# Designing a minibinder against the Prs ADP-ribosylating toxin of Sphingobium sp.

Target sequence: MTTSFWRIATDARTYEADDLSGAGAKITGGRWNEVGVAIVYAASSRALACLETVVHLNSGGLPLNRYLVEIEVPDEVLASAEVATPGNLPVGWDAEPAGRVSISFGSQWAQSQRTALLLVPSVIVPEETNLLINPAHPDAKGIKARKVRKWLYDPRMIRKA

Starting binder sequence: GYRRRYPNGSYIDAYIELIADPDPDLKLYVFHVRLFDADGKVFGADYYLDGYYSVDIFAPSEDEAVEIGFEIAEERLAELLAEQ

Predicted complex (target, then binder):
Amino acid sequence: MTTSFWRIATDARTYEADDLSGAGAKITGGRWNEVGVAIVYAASSRALACLETVVHLNSGGLPLNRYLVEIEVPDEVLASAEVATPGNLPVGWDAEPAGRVSISFGSQWAQSQRTALLLVPSVIVPEETNLLINPAHPDAKGIKARKVRKWLYDPRMIRKA
Amino acid sequence: GYRRRYPNGSYIDAYIELIADPDPDLKLYVFHVRLFDADGKVFGADYYLDGYYSVDIFAPSEDEAVEIGFEIAEERLAELLAEQ
């Protein structure tokens, strides 16, 4: 028994879109991780995965080399997830651009290895949930990912500035 | 800019932009393309996008990035032609 989470990701020279090592986030950092801390970002729905990525697109064209990725999480691993909510997170977690509060929170969670999973609110739709996966946690080994299909954004989502 | 023409009359126009150079051996490019059928109609175009696609590419050089970009764009062009 598994629960699916969703990611829109690219193929790179050294890893595919369905990679679960957190290599991309380790290189760039993100809202919930410092550079050098590997985590995998996923969304609770395909629509949320779309929103989470489309807000960062440049306005110059429809992106290619994107895949919809299904991440299957065993229900027993998901049941042990740490849950962060707008109500229990420190003020500033939702800053734009991402600030010290959310970056430190996620980095400390990953480094502590206290759970394989952290559920966080989406900054875009705070009533909805994103999933963070710590690839270094032993319980992450049961998580599977696969490319479902190529992803093309609807052109109406992409406008010239 | 770059152009590739194919035997069936279709073609691709492209230009490439260096976005970041975080490592001397690995640069971030964006490859911008428009895809054309044999009659010169822009695929993917509607009133909202002018027919542009983009590809984010990490590569050590512009020449390598252009090759990767064309491989991806050519795959999309083939898909569009098959749908006609």

All structures and binding outcomes described here are computed, and none has been measured.

## Trial 1

What does Y48E+D56E+R76K do to the starting binder?

Result: Predicted binding is about the same, so the starting design remains the current lead. In a binder loop, Tyr48 only grazes target Ile158, whereas Glu48 rests against target Arg159 and hydrogen bonds to it through its own backbone. The other changes preserve charge and contacts: strand residue 56 pairs with target Arg66, and helix residue 76 touches target Leu64.

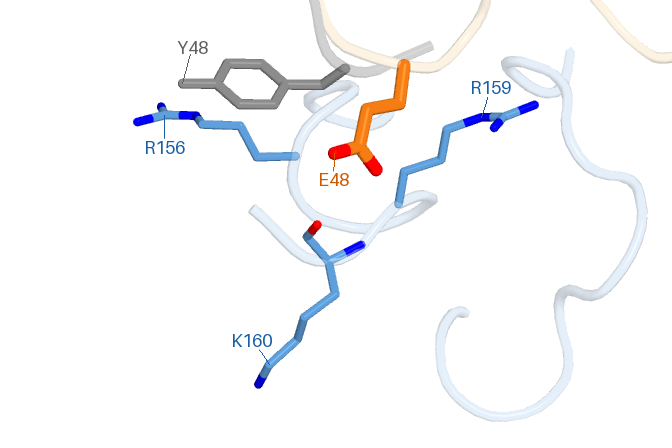
Y48E near target Arg156, Arg159 and Lys160, with the old side chain gray, the new one orange and target residues blue. Throughout, dashed lines are the polar contacts of just the one model drawn; the discussion ignores those that don't recur across predictions.

## Trial 2

How does V30N+L49V+E75Q fare?

Result: It is predicted to impair binding severely. On the binder's helix, neutral Gln75 loses the salt bridge Glu75 makes with target Lys150. Shortening loop residue 49 moves its packing from target Ile158 to Gly61, while strand residue 30 stays at the fringe of target Asn58. The lost charge pair and hydrophobic contact could both matter.

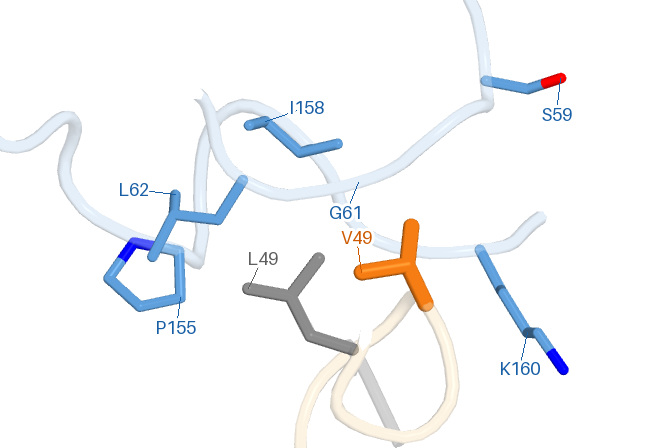
L49V beside target Gly61, Leu62 and Ile158.

## Trial 3

What follows from the loop changes Y48D+L49D+Y52W?

Result: They are expected to hurt greatly. The binder can no longer be placed reliably, so its new contacts are unknown. Binder Leu49 previously lay against target Ile158, and a charged aspartate may be a poor partner for that hydrocarbon side chain.

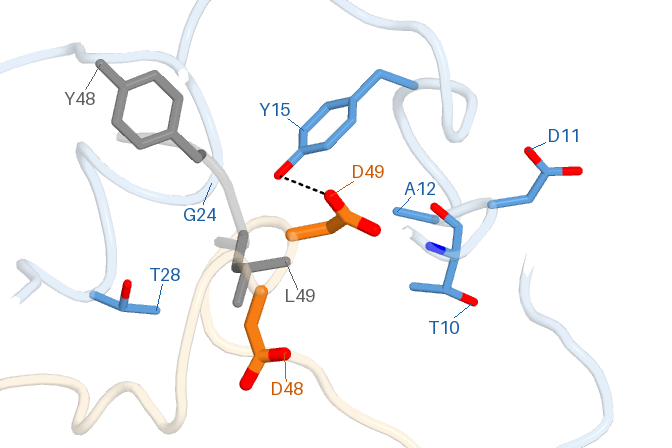
L49D and Y48D, with the old binder overlaid on the new pose near target Thr10, Tyr15 and Thr28.

## Trial 4

What is the effect of Y48E+V55I+D56E?

Result: The set is predicted to improve binding slightly and becomes the current lead. On the binder's fourth strand, Ile55 keeps valine's contact with target Leu64, and Glu56 keeps the salt bridge to target Arg66. Binder Glu48 only brushes target Lys160. Trial 1 shares both glutamates, so the difference may come from the larger isoleucine or from retaining binder Arg76.

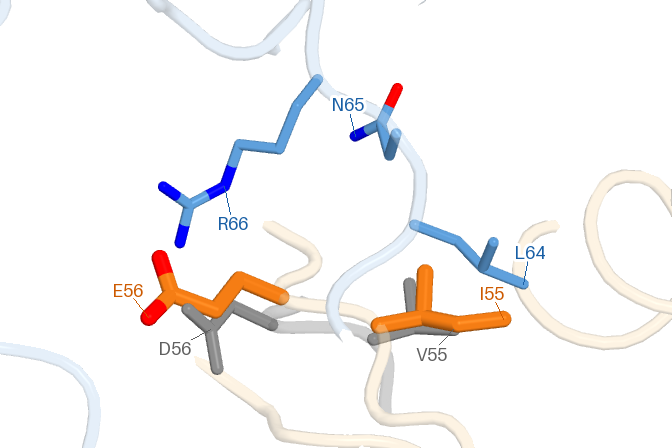
D56E and V55I beside target Leu64, Asn65 and Arg66.

## Trial 5

How does P22F+P60Y+R76V compare with the current lead?

Result: The two are about level by the score, and the changes are dropped. In the binder's loops, Phe22 adds target Thr28 to proline's contact with Ile27, and Tyr60 sits closer against target Arg13. However, binder Val76 and Ile72 draw away from target Leu64, and the salt bridge to target Lys150 disappears. Gains and losses may cancel.

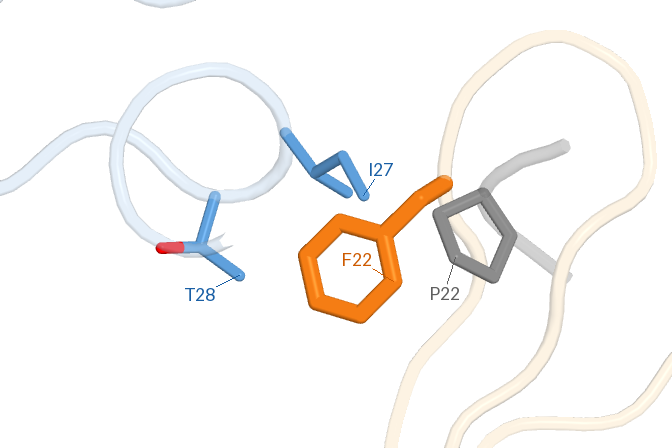
P22F beside target Ile27 and Thr28.

## Trial 6

What happens with E48D+S54V?

Result: The pair is predicted to diminish binding sharply, leaving no trustworthy pose. In the current lead, binder Ser54 pairs its backbone with target Leu62 and Leu64 and also hydrogen bonds to target Ser59 and Gly61. Valine lacks the hydroxyl and may crowd this loop, though its effect cannot be separated from that of shortening binder residue 48.

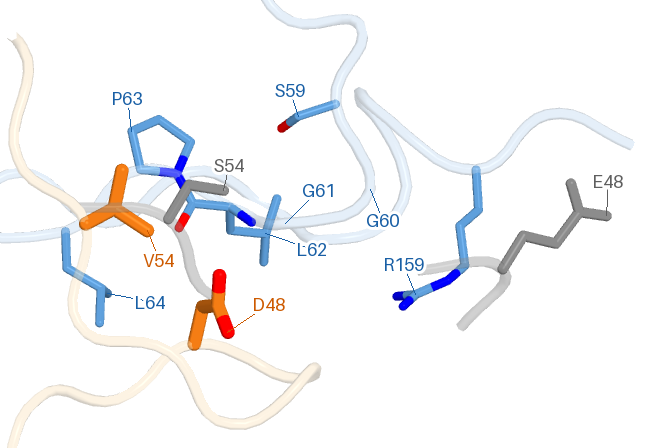
S54V and E48D with target Ser59 through Leu64 and Arg159.

## Trial 7

Where does H32N+Y47P+R76Y leave the design?

Result: It is inferior by the score. Binder strand residue 32 largely loses its contact with target Ser59, and loop residue 47 leaves target Pro155. Binder Tyr76 still meets target Leu64, but Ile72 no longer does, and the bridge to target Lys150 breaks. New contacts, including binder Asp46 on target Pro155, apparently do not compensate.

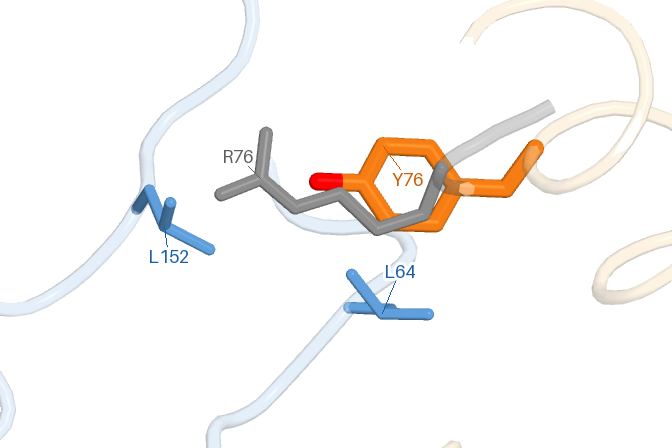
R76Y near target Leu64 and Leu152.

## Trial 8

What comes of L49M+E56N+R76Y?

Result: The combination is predicted to impair binding greatly. Neutral binder Asn56 gives up the salt bridge to target Arg66, a plausible cause. Binder Met49 retains leucine's contacts with target Leu62, Pro155 and Ile158, though not Gly61. As in trial 7, binder Tyr76 stays on target Leu64 while Ile72 comes off it.

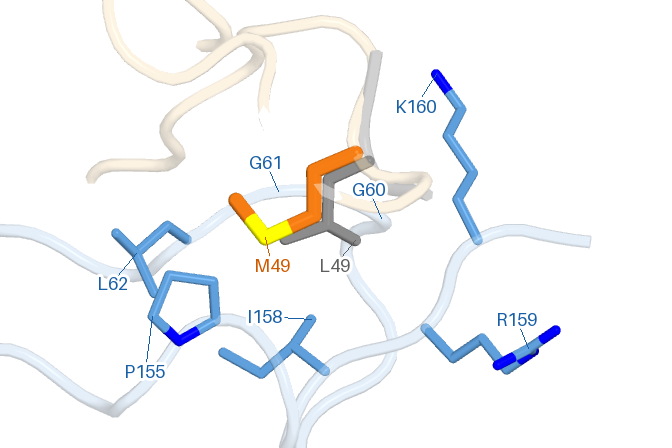
L49M among target Leu62, Pro155 and Ile158.

## Trial 9

How does the binder respond to L26R+Y47R+L49Y?

Result: These loop changes are expected to help slightly and are carried forward. Binder Arg26 hydrogen bonds to target Thr14 and lies against Ile27, where leucine had no lasting contact. Binder Arg47 and Tyr49 keep their predecessors' partners, and Glu48 now reaches target Pro155 and Arg156. The broader contact may account for the gain.

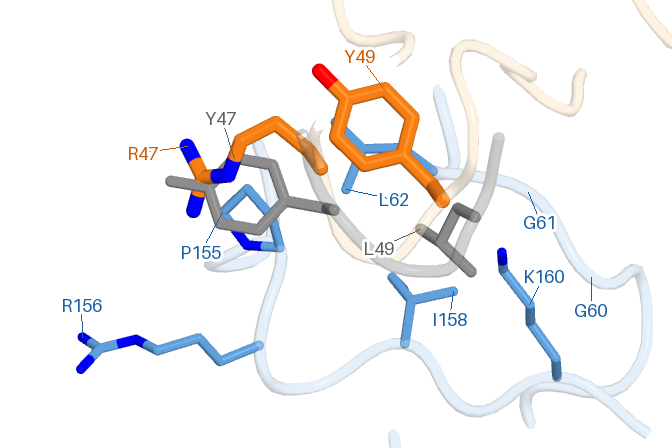
L49Y and Y47R near target Gly61, Leu62, Pro155 and Ile158.

## Trial 10

What does E48R+Y49L+Y53M do?

Result: It is predicted to diminish binding. Binder Arg48 adds hydrogen bonds to the backbone of target Pro155 and Ile158, and Leu49 keeps tyrosine's contacts. Yet binder strand residue 53 loses target Leu62 and holds only Leu64, while the links to target Thr14 and Lys150 break. These losses may outweigh the added bonds.

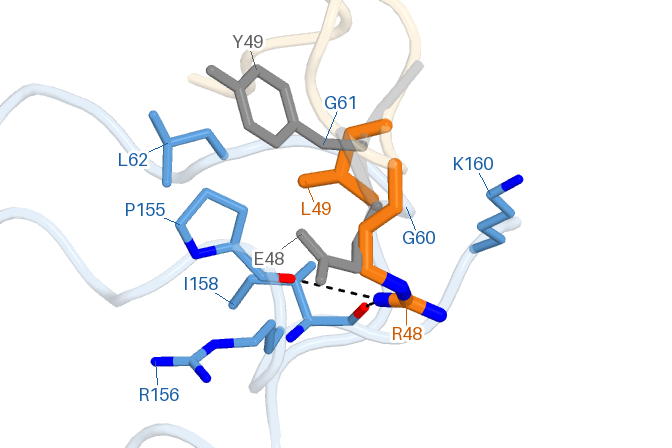
Y49L and E48R near target Pro155, Arg156, Ile158 and Lys160.

## Trial 11

How does P22W+E48A+E64Y turn out?

Result: It is far inferior by the score, with no dependable placement on the target. In the current lead, binder Pro22 touches target Ile27, Glu48 touches target Pro155 and Arg156, and helix residue Glu64 skims target Arg13. Adding bulky rings while trimming residue 48 may spoil the fit, but the cause is unresolved.

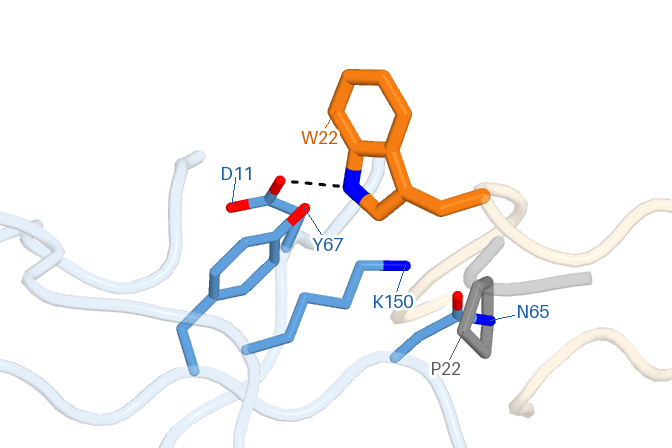
P22W, with the old binder overlaid on the new pose near target Asp11, Asn65, Tyr67 and Lys150.

## Trial 12

What about P22V+E48D+Y53L?

Result: This set is expected to hurt badly, and its pose is too uncertain to interpret. Binder Tyr53 previously covered target Leu62 and Leu64, which a smaller side chain may fail to do, as methionine did in trial 10. Both trials also replace binder Glu48, so the ring's role is not isolated.

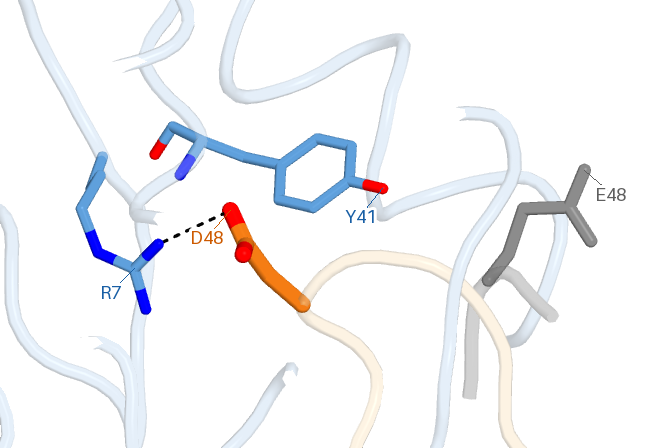
E48D, with the old binder overlaid on the new pose near target Arg7 and Tyr41.

## Trial 13

What is the outcome of R26N+E48V+D50Q?

Result: The changes are predicted to impair binding. The shorter binder Asn26 loses the hydrogen bond to target Thr14, Val48 leaves target Pro155 and Arg156, and Gln50 loses aspartate's faint contact with target Lys160. Neighboring binder Arg47 and Tyr49 also shed packing, suggesting a poorly seated loop despite a new salt bridge from binder Asp46 to target Arg159.

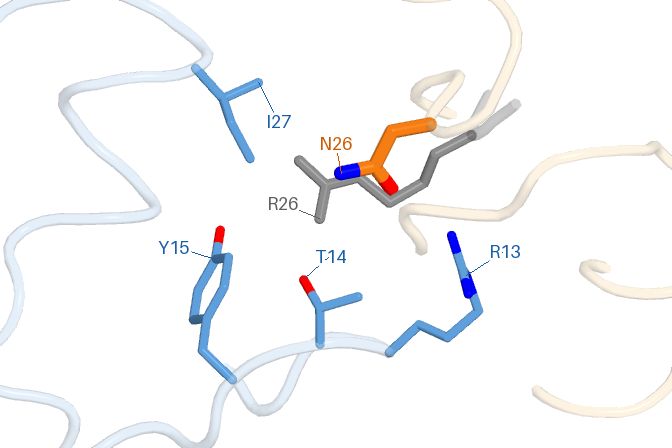
R26N near target Arg13, Thr14, Tyr15 and Ile27.

## Trial 14

How does E48D+Y52W+S54V perform?

Result: It is inferior to the current lead by the score. Binder Trp52 and Val54 preserve the backbone pairing with the target, but valine cannot make serine's hydrogen bond to target Ser59. Binder residue 48 shifts from target Pro155 and Arg156 to Leu62, which binder Tyr49 vacates. Backbone pairing alone seems insufficient to preserve the fit.

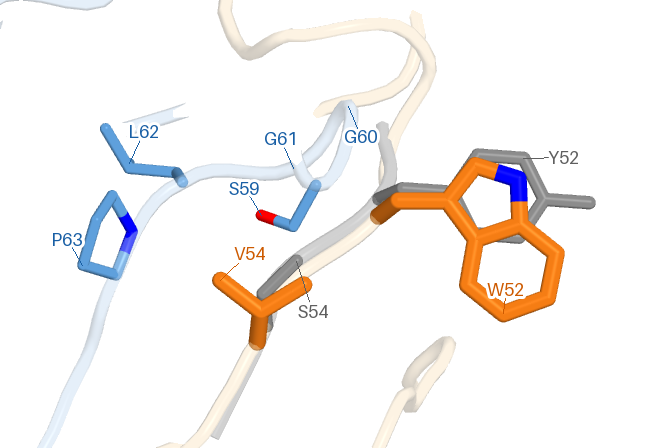
S54V and Y52W along target Ser59 through Pro63.

## Trial 15

What do the loop changes V42N+R47F bring?

Result: They are expected to hurt. Binder Phe47 touches target Leu62 and Ile158 as well as arginine's partner Pro155, while residue 42 has no stable contact in either form. Binder Glu48 loses target Pro155 and Arg156, and Arg26 loses its bond to target Thr14. The ring may gain its contacts at a neighbor's expense.

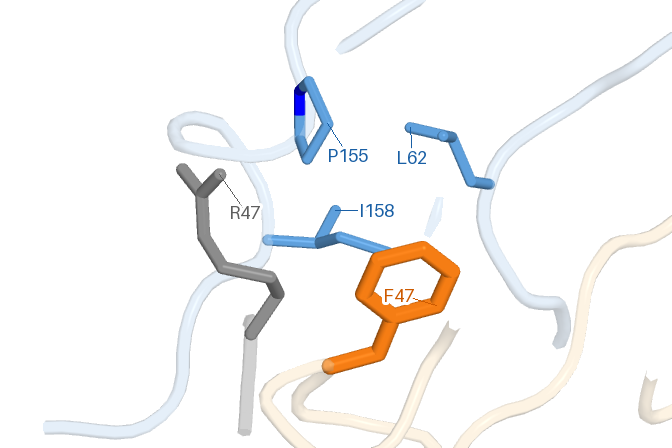
R47F, with the old binder overlaid on the new pose near target Leu62, Pro155 and Ile158.

## Trial 16

How does P22S+R26L+Y49M compare?

Result: It is predicted to boost binding and becomes the current lead. Binder Ser22 replaces proline's packing with a hydrogen bond to the backbone of target Ile27. Binder Leu26 gives up the bond to target Thr14 and nestles against Tyr15 and Ile27, and binder Asp23 also meets Ile27. Binder Met49 keeps target Gly61 and Ile158, trading Leu62 and Pro155 for Gly60. A closer fit around target Ile27 may explain the gain, though no change is isolated.

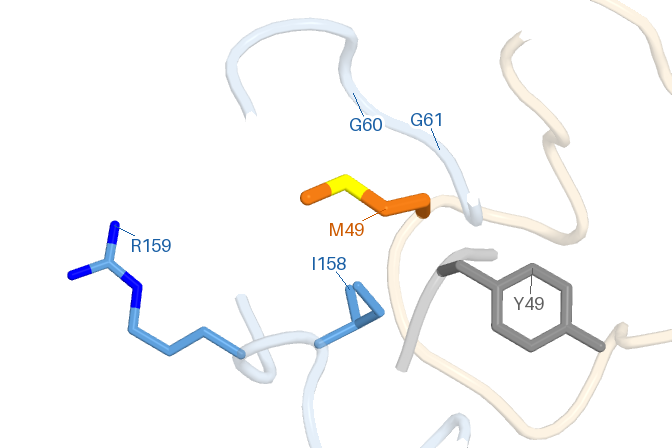
Y49M, with the old binder overlaid on the new pose near target Gly60, Gly61 and Ile158.

## Trial 17

What effect does M49H+E71D have?

Result: The pair is slightly superior by the score and is kept. Binder His49 leaves the target glycines for Leu62 and Pro155 while keeping Ile158, and binder Glu48 returns to target Pro155 and Arg156. On the binder's helix, the shorter Asp71 loses a salt bridge to target Arg13. The compact ring's packing may offset that loss and the lost bond from binder Ser54 to target Ser59.

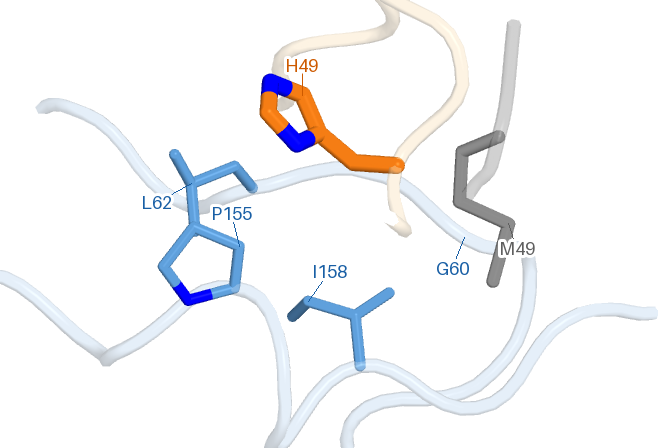
M49H, with the old binder overlaid on the new pose near target Leu62, Pro155 and Ile158.

## Trial 18

What happens with H49A+E56F+F58W?

Result: It is predicted to impair binding severely, and no reliable pose emerges. Alanine removes the ring at binder position 49, and Phe56 cannot form a salt bridge with target Arg66. Binder strand residue Phe58 previously fitted among target Tyr15, Gly24, Ile27 and Thr28, where tryptophan may be too large. Any of these could contribute.

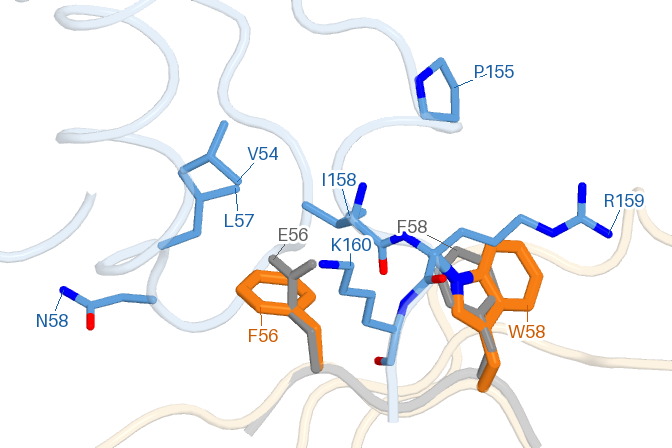
F58W and E56F, with the old binder overlaid on the new pose near target Val54, Leu57, Pro155 and Ile158.

## What does this target want from a binder?

The best design overall comes from trial 17: GYRRRYPNGSYIDAYIELIADSDPDLKLYVFHVRLFDADGKVFGADREHDGYYSIEIFAPSEDEAVEIGFDIAEERLAELLAEQ

It differs from the start by P22S+Y47R+Y48E+L49H+V55I+D56E+E71D, is far superior to it by the score, and has a confidently modelled interface.

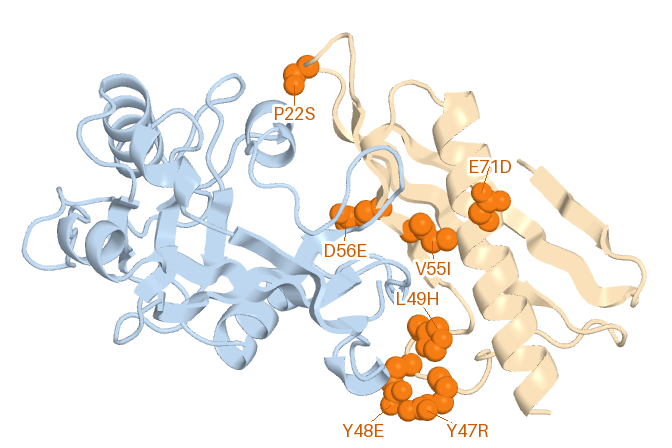
The final complex, with the target pale blue, the binder pale orange and side chains that differ from the start as orange spheres.

The predictions favor a binder whose fourth strand pairs its backbone with the target loop from Leu62 to Asn65. Along that strand they favor an aromatic Tyr53, a small polar Ser54, a hydrophobic Ile55, an acid at 56 facing target Arg66, and Phe58 against target Tyr15 and Ile27. Binder helix residues Ile72 and Arg76 help cover target Leu64, while binder Glu64 and Asp50 pair with target Arg13 and Lys160, respectively.

In the binder's loops, the favored combination places Ser22 and Leu26 at target Ile27, and Arg47 and Glu48 at target Pro155. Binder position 49 appears to need a medium or large side chain that reaches target Ile158, with histidine in the best design.

The predictions disfavor designs that remove the acid at binder position 56, replace Tyr53, or put valine at 54, aspartate at 48 or a short side chain at 49. Each of these was tried only alongside other changes, so these cautions are inferences from combinations.